The target is a glycosyltransferase family 2 protein from Microcoleaceae.

Target sequence: MPTISVIIPAYNAQKTIQETINSVLNQTFSDFELIVINDGSQDSTLEIVSSISDRRMRVYSYPNAGPQKSRNRGIAQATGEYVSFLDADDLWRADKLEAQLQALQGNSQAAVAYSWTDYINESGQYFGYPCCPGAGG

Starting nanobody, numbered sequentially along the chain: QVQLQESGGGLVQAGGSLRLSCAASAALSRFLAMGWYRQAPGKERAAAAAADIDGNTDAADSVKGRFTISRDNAKNTVYLQMNSLKPEDTAVYYCAALGMGPILQRYWGQGTQVTVSS

Computed backbone of the complex, before any changes:
């Protein structure tokens, strides 16, 4: 069973769905399943999604019922301990899943984080904590 | 952390009814979705019925019209009313909940056996 189920609800996303899916398949954290819910797309979305070959990927197609129903359909198919949603026109940084799992370890490092966050920002963007100074614990 | 405890399973004759309960150790408002899965002998676990935080419900085609999911927020409890039971409904029924956060944690109950005799 995978650690994370990634759910992409997709409707008429032919222009973006390939790069959205690639941003998941290229994650540094690799123990995931990818579930694409095709919500009755009328364009080439299903053809594009079906052409992508990866053993972690599952595609489910349904009559159109909207994004909320599509998310619920993805949840029903998910087997992972954790679930994460990605819109069919959005992109993840390569470390997105890794960062999400690390965030589950909590904000007990808030005092150390001023120094550690500065180090992370110099080495590469991780989170946008500087824009929200009272966030986290 | 979050614990889910199922109850209400048992042996019932075909055509009968059962009501399953799932008591959560946290307020139900902390979950984006809750529902019931079942695993029949020799089968994979599959969704039976679910409800999201907005009150939308759904059920698998094989149980539509017979199974109804509901919740009691004051008791932190989700129910599955199972009517017109058939032998093919025999399974272990698992309560499941999906938490909140930037990544959503899934929680499972330990399961309750439902056996439908013909």
């Amino acid at each position: 069973m995978p650690t994370i189920s990634v759910i992409i609800p997709a409707y008429n996303a032919q222009k973006t769905i390939q790069e959205t899916i690639n941003s998941v398949l290229n994650q540094t954290f690799s123990d995931f399943e990818l579930i694409v819910i095709n919500d009755g797309s009328q364009d080439s979305t299903l053809e594009i999604v079906s052409s992508i070959s990866d053993r972690r990927m599952r595609v489910y197609s349904y009559p159109n019922a909207g994004p909320q129903k599509s998310r619920n359909r993805g949840i029903a198919q998910a087997t992972g301990e954790y679930v994460s949603f990605l819109d069919a026109d959005d992109l993840w940084r390569a470390d997105k899943l890794e960062a999400q799992l690390q965030a589950l370890q909590g904000n007990s490092q808030a005092a150390v984080a001023y120094s550690w966050t500065d180090y992370i920002n110099e080495s590469g963007q991780y989170f946008g904590y500087p824009c929200c100074p009272g966030a986290g614990g | 952390q979050v614990q889910l405890q199922e109850s209400g399973g048992g042996l019932v004759q075909a055509g009968g009814s059962l009501r399953l309960s799932c008591a959560a150790s946290a307020a139900l408002s902390r979950f984006l979705a809750m529902g019931w899965y079942r695993q029949a002998p020799g089968k994979e676990r599959a969704a039976a019925a679910a409800a999201d935080i907005d009150g939308n419900t759904d059920a698998a085609d094989s149980v539509k019209g017979r199974f109804t999911i509901s919740r009691d927020n004051a008791k932190n409890t989700v129910y599955l009313q199972m009517n017109s039971l058939k032998p093919e409904d025999t399974a272990v029924y698992y309560c499941a909940a999906l938490g909140m956060g930037p990544i959503l944690q899934r929680y499972w109950g330990q399961g309750t056996q439902v056996t439908v005799s013909s």

All structures and changes in binding described here come from computation, not measurement.

## Variant 1

Q: In the binder's CDR3, I103 nestles among target I4, Y82, Q100 and L104, while R106 hydrogen-bonds to the target backbone at I75, A78, G80 and E81. What do I103->L and R106->I do together?

A: Predicted binding is stronger, and this becomes the parent. The binder shifts, and L103 additionally reaches target L101. I106 keeps only the backbone pairing with target E81 but gains contact with V83. Better hydrophobic packing may outweigh the lost hydrogen bonds, though this pair cannot apportion the credit.

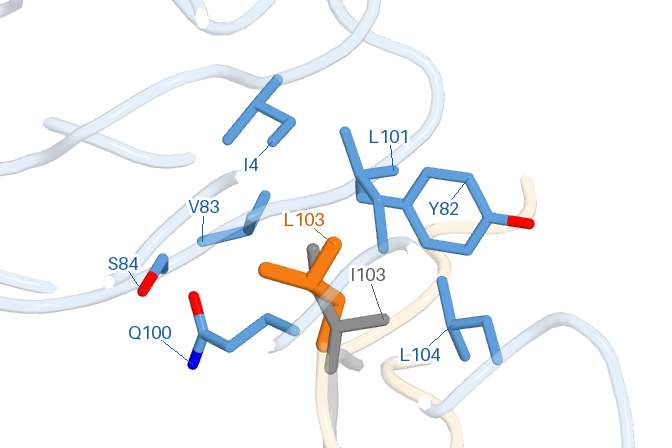
I103->L by target Y82, L101 and L104, with the old side chain gray, the new one orange and target residues blue. Dashes in these pictures mark polar contacts in a single prediction; the description keeps to bonds found in a majority of the models.

## Variant 2

Q: CDR3's G101 grazes target Y114, and Q105 rests on target Y82. How does the binder fare with G101->R and Q105->N?

A: The pair is expected to reduce affinity sharply, and no reliable pose emerges. Arginine may restrict a loop that needs glycine's flexibility, or asparagine may be too short to cover target Y82.

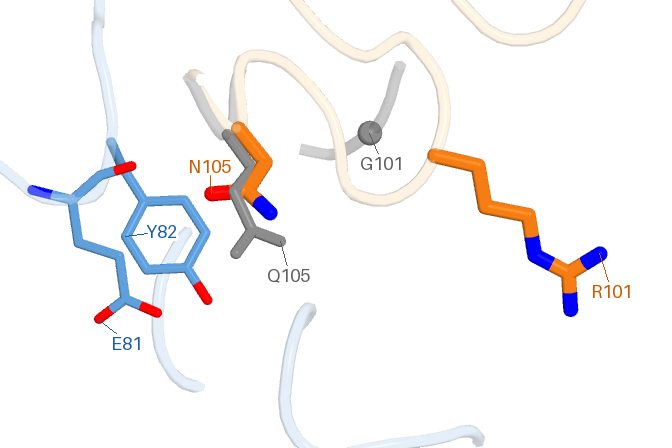
G101->R and Q105->N, with target E81 and Y82.

## Variant 3

Q: CDR3's L98 lies against target V83, F85 and Y126. What happens with its isomer, L98->I?

A: Predicted binding is much weaker. The binder moves, and I98 trades those contacts for target I75. Branching nearer the backbone probably fits this hydrophobic patch poorly.

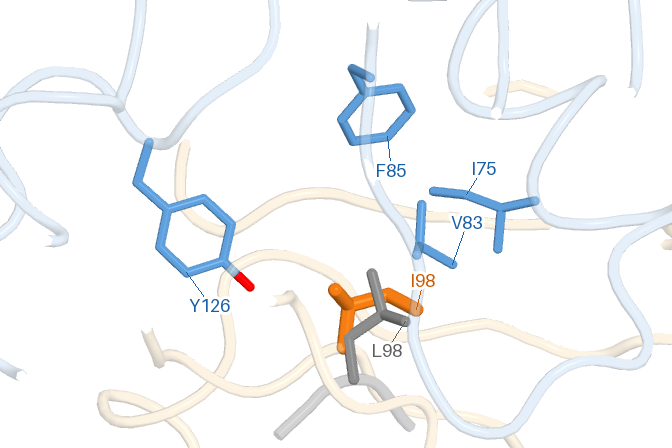
L98->I among target I75, V83, F85 and Y126.

## Variant 4

Q: CDR2's D58 touches target Q68 and forms a salt bridge with target K69. What follows from D58->Y?

A: Expected affinity falls steeply, and the binder has no dependable placement. Losing the charge and adding a bulky ring could both contribute.

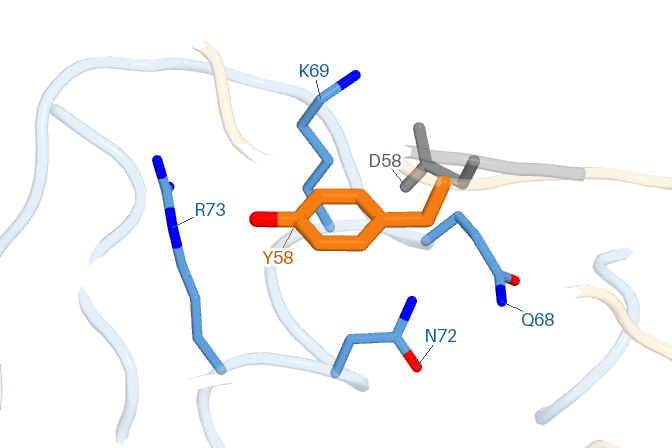
D58->Y near target Q68 and K69.

## Variant 5

Q: CDR1's L32 contacts target F127. CDR3's L104 touches target F85 and pairs backbones with target V83. What about L32->F with L104->P?

A: Binding is predicted to be far weaker, with no trustworthy pose. Proline lacks a backbone NH and could disrupt the pairing with target V83, although F32 may share the blame.

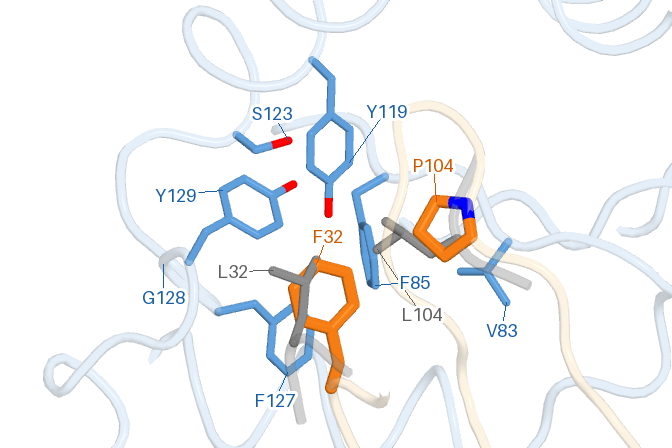
L32->F and L104->P, with target V83, F85 and F127.

## Variant 6

Q: Binder D58 bridges to target K69, and binder L104 leans on target F85. What is the effect of D58->E with L104->A?

A: A large drop in affinity is predicted. In a shifted pose, E58 forms salt bridges with target K69 and R73, while A104 keeps its backbone pairing but loses target F85. The missing packing may be responsible, or the longer acid may displace the binder.

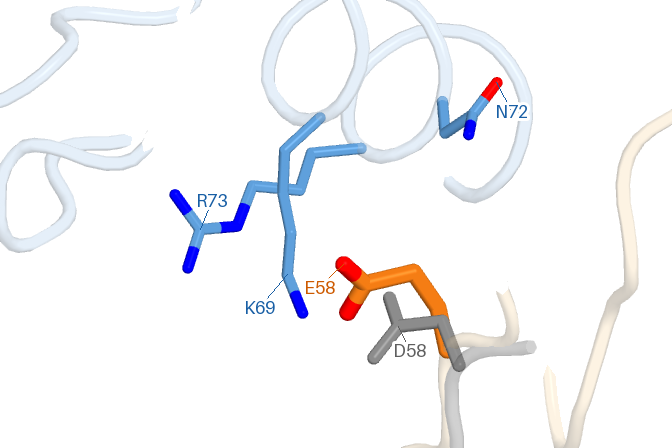
D58->E beside target K69, N72 and R73.

## Variant 7

Q: CDR2's D52 sits against target F127, and CDR3's Q105 against target Y82. How do D52->Q and Q105->K turn out?

A: They are expected to enhance affinity, and both enter the parent. Q52 adds contact with target Y126. K105 keeps target Y82 and gains a salt bridge to E81. A neutral amide may suit the aromatic rings better than an acid, and the new charge pair may also help.

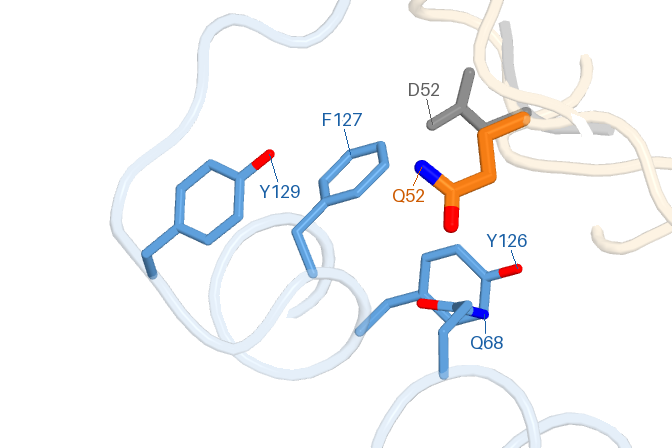
D52->Q near target Y126 and F127.

## Variant 8

Q: Binder K105 now engages target E81 and Y82. What does K105->I do?

A: Predicted binding becomes much weaker, and the pose is uncertain. Isoleucine cannot form the salt bridge, but neither could the earlier glutamine, so its short, branched, nonpolar side chain probably matters too.

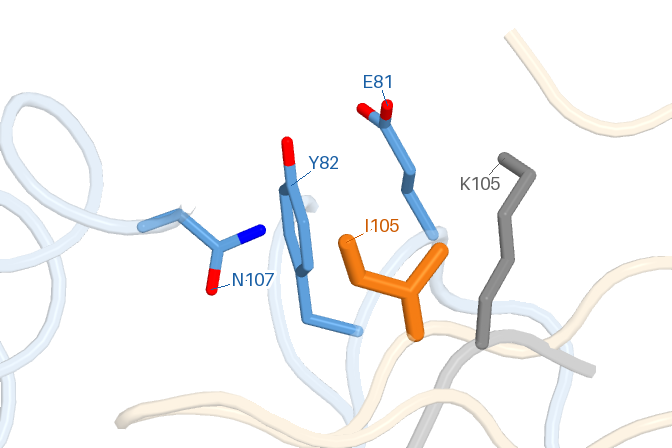
K105->I next to target E81 and Y82.

## Variant 9

Q: CDR1's A33 touches target Y126, and CDR2's I53 touches target F127. What comes of A33->V with I53->F?

A: Predicted binding is about the same, so the parent stays. V33 only brushes target I75, and F53 finds no consistent partner. The original contacts may be dispensable, or offset by new packing from binder L98 and I106.

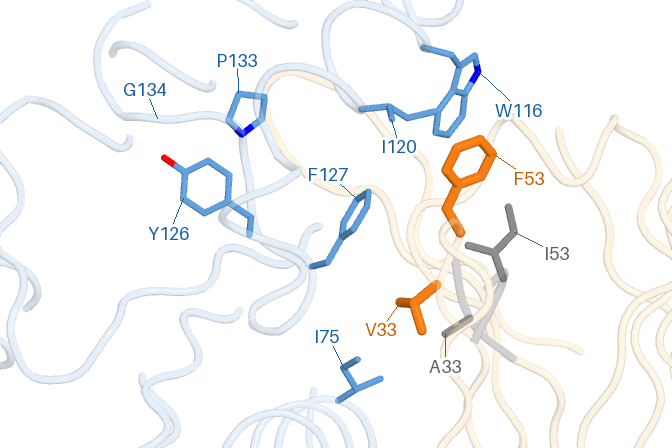
A33->V and I53->F, with target I75, Y126 and F127.

## Variant 10

Q: Binder L103 fills the pocket lined by target I4, Y82, Q100, L101 and L104. Binder L104 touches target F85 and E122. What about L103->S with L104->M?

A: The pair is expected to reduce affinity greatly, and yields no credible pose. Small, polar serine would probably leave the pocket underfilled, though methionine's role is not separated.

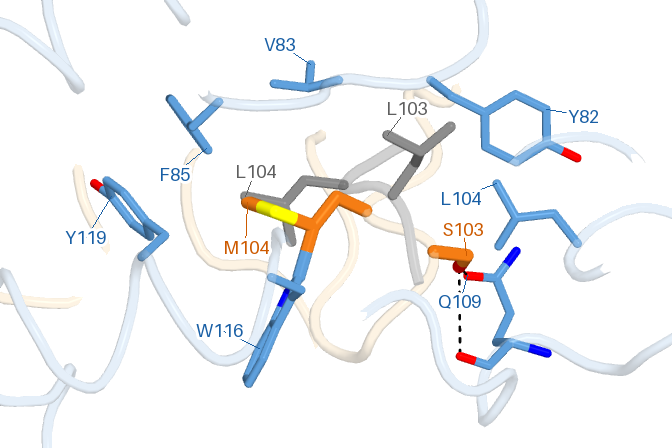
L103->S and L104->M, with target Y82, F85 and L104.

## Variant 11

Q: Binder I106 contacts target V83 and pairs backbones with target E81. What happens on restoring arginine, I106->R?

A: Modelled binding is far weaker. R106 recovers its hydrogen bonds to the target backbone at I75, A78 and G80, but loses V83. The binder shifts, and framework R45 loses its hydrogen bond to target A76. This single mutation supports isoleucine at 106, perhaps because it lets the binder seat better.

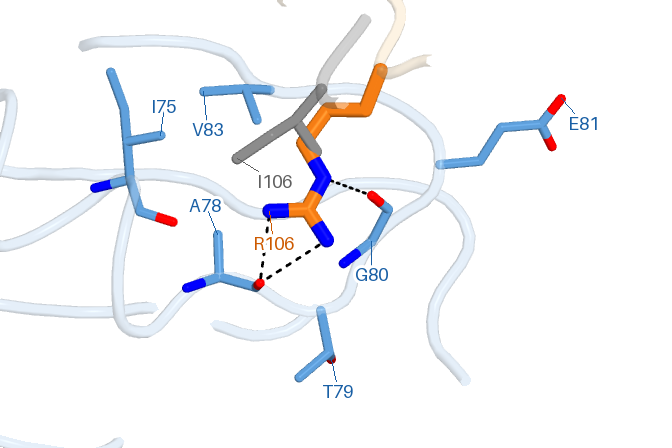
I106->R among target I75, A78, G80 and V83.

## Variant 12

Q: Binder D58 makes its salt bridge with target K69. What does the smaller side chain of D58->A bring?

A: Affinity is predicted to fall sharply. A58 still touches target K69, but the salt bridge is gone and the pose moves. With no bulk added, the result suggests that the charge pair matters.

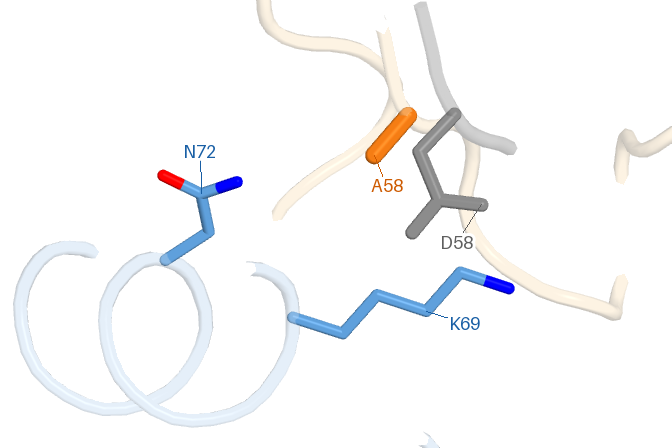
D58->A near target K69 and N72.

## Variant 13

Q: Binder D58 pairs with target K69, and CDR3's M100 rests on target Y119. How do D58->W and M100->R fare?

A: Predicted binding is again much weaker. The binder shifts, W58 touches target K69 without a salt bridge, and R100 has no lasting contact. Either loss could contribute.

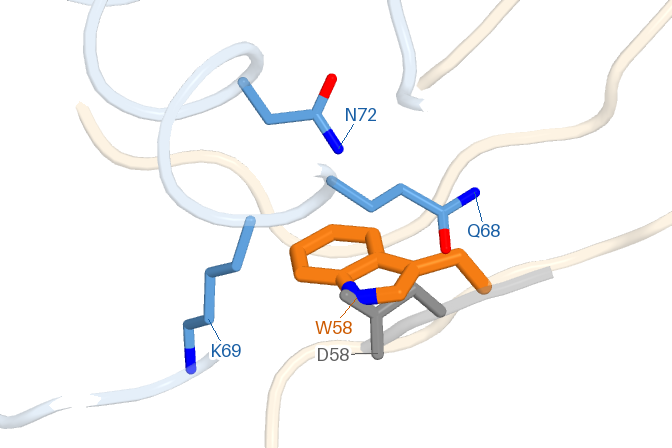
D58->W by target Q68, K69 and N72.

## Variant 14

Q: CDR3's P102 contacts target A103 and L104, and its backbone hydrogen-bonds to target Q100. What does P102->Q do?

A: It is expected to reduce affinity substantially. Q102 merely skims target Q100 and A103, and binder L98 loses target F85. Proline's rigidity probably holds the loop in a useful shape.

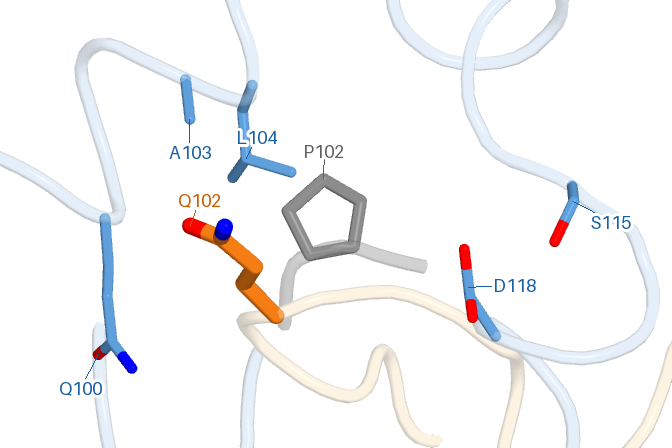
P102->Q near target Q100, A103 and L104.

## Variant 15

Q: Binder L32 touches target S123, Y126 and F127, while binder L104 touches target F85 and E122. What follows from L32->I with L104->V?

A: Computed binding is far weaker. I32 exchanges target Y126 and F127 for Y129. V104 retains the backbone pairing and touches target V83, but no longer reaches F85. Valine may be too short, though I32 could also be costly.

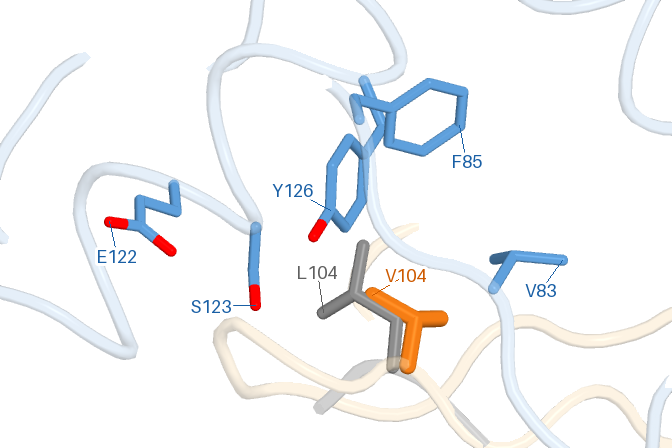
L104->V with target V83, F85 and E122.

## Variant 16

Q: Binder L104 pairs backbones with target V83 and contacts target F85 and E122. What happens with L104->H?

A: Predicted binding is stronger, making this the new parent. H104 preserves the backbone pairing and lies against both target V83 and F85. Binder P102 gains target Y119, while binder A33 and Q52 lose target Y126. The flat ring may fit this strand better than leucine does.

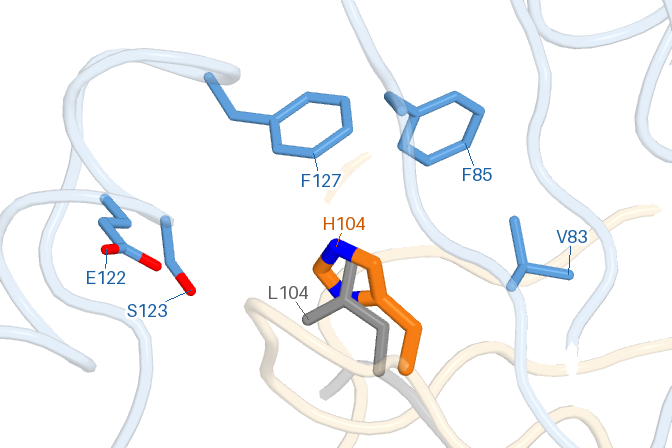
L104->H beside target V83 and F85.

## Variant 17

Q: Binder L32 now touches target Y129, and binder L103 occupies the pocket by target Y82 and L101. What about L32->M with L103->Y?

A: Expected affinity drops steeply, and no convincing pose is found. Tyrosine may be too large for the pocket, but an effect of M32 cannot be excluded.

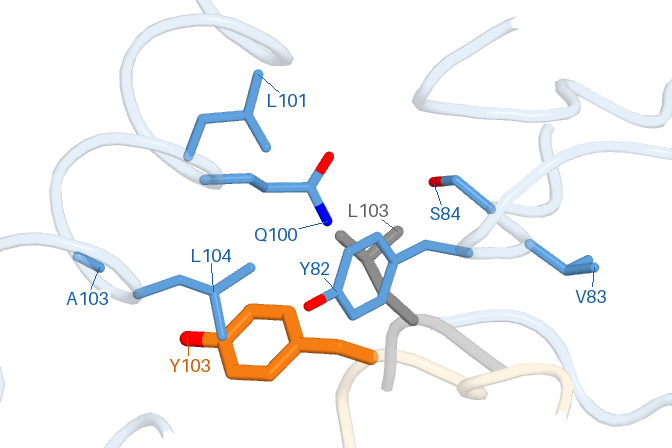
L103->Y among target Y82, Q100, L101 and L104.

## Variant 18

Q: CDR1's S29 has no persistent contact with the target. What does S29->Q do?

A: Predicted binding is essentially unchanged, and the parent is kept. Q29 also lacks a steady partner, so this position probably lies outside the interface.

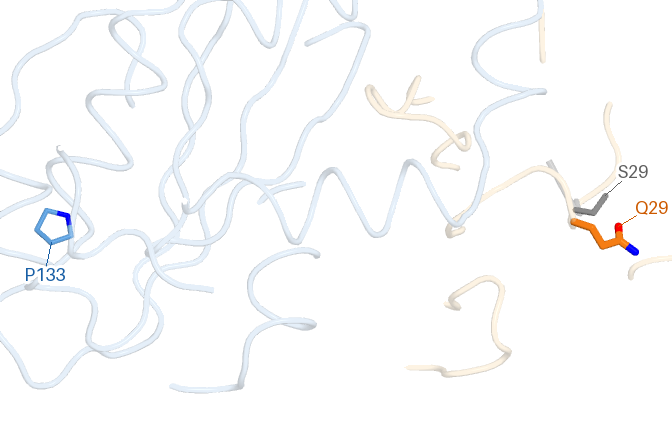
S29->Q, with target P133.

## The best design and what this target wants

Variant 16 is the best overall, carrying D52->Q, I103->L, L104->H, Q105->K and R106->I. Its modelled interface is confident, and its predicted binding is much stronger than the starting nanobody's.

Final sequence: QVQLQESGGGLVQAGGSLRLSCAASAALSRFLAMGWYRQAPGKERAAAAAAQIDGNTDAADSVKGRFTISRDNAKNTVYLQMNSLKPEDTAVYYCAALGMGPLHKIYWGQGTQVTVSS

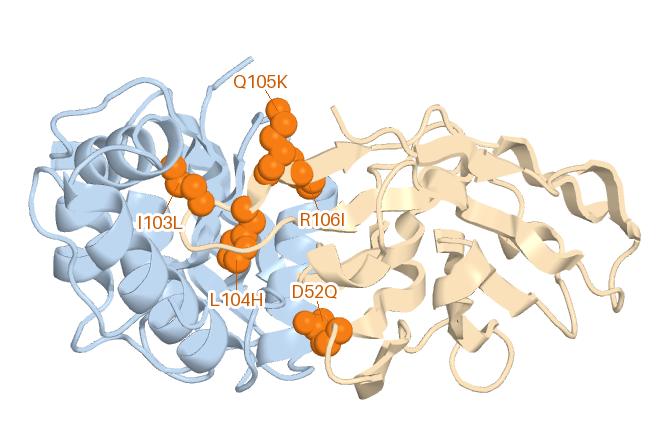
The final complex, with the target pale blue, the binder pale orange and the mutated side chains as orange spheres.

The predictions favor a CDR3 that runs along target E81 to V83, pairing backbones through binder positions 104 and 106. They favor histidine at 104 against target V83 and F85, lysine at 105 by target E81 and Y82, and isoleucine over arginine at 106. Binder L98 covers target I75, V83 and F85, and P102 appears to shape the loop. The pocket at target I4, Y82 and L101 seems to suit a medium-sized aliphatic residue such as binder L103.

Outside CDR3, the predictions favor keeping D58 opposite target K69. The binder's framework residues Y37 and R45 meet the target around I75 to A78, while positions 29, 33 and 53 appear more tolerant.

The clearest mutations to avoid are isoleucine at binder 98 or 105, glutamine at 102, arginine at 106, and alanine or tyrosine at 58. Serine or tyrosine at 103 and proline or small residues at 104 also look unfavorable, though they appear only alongside other mutations.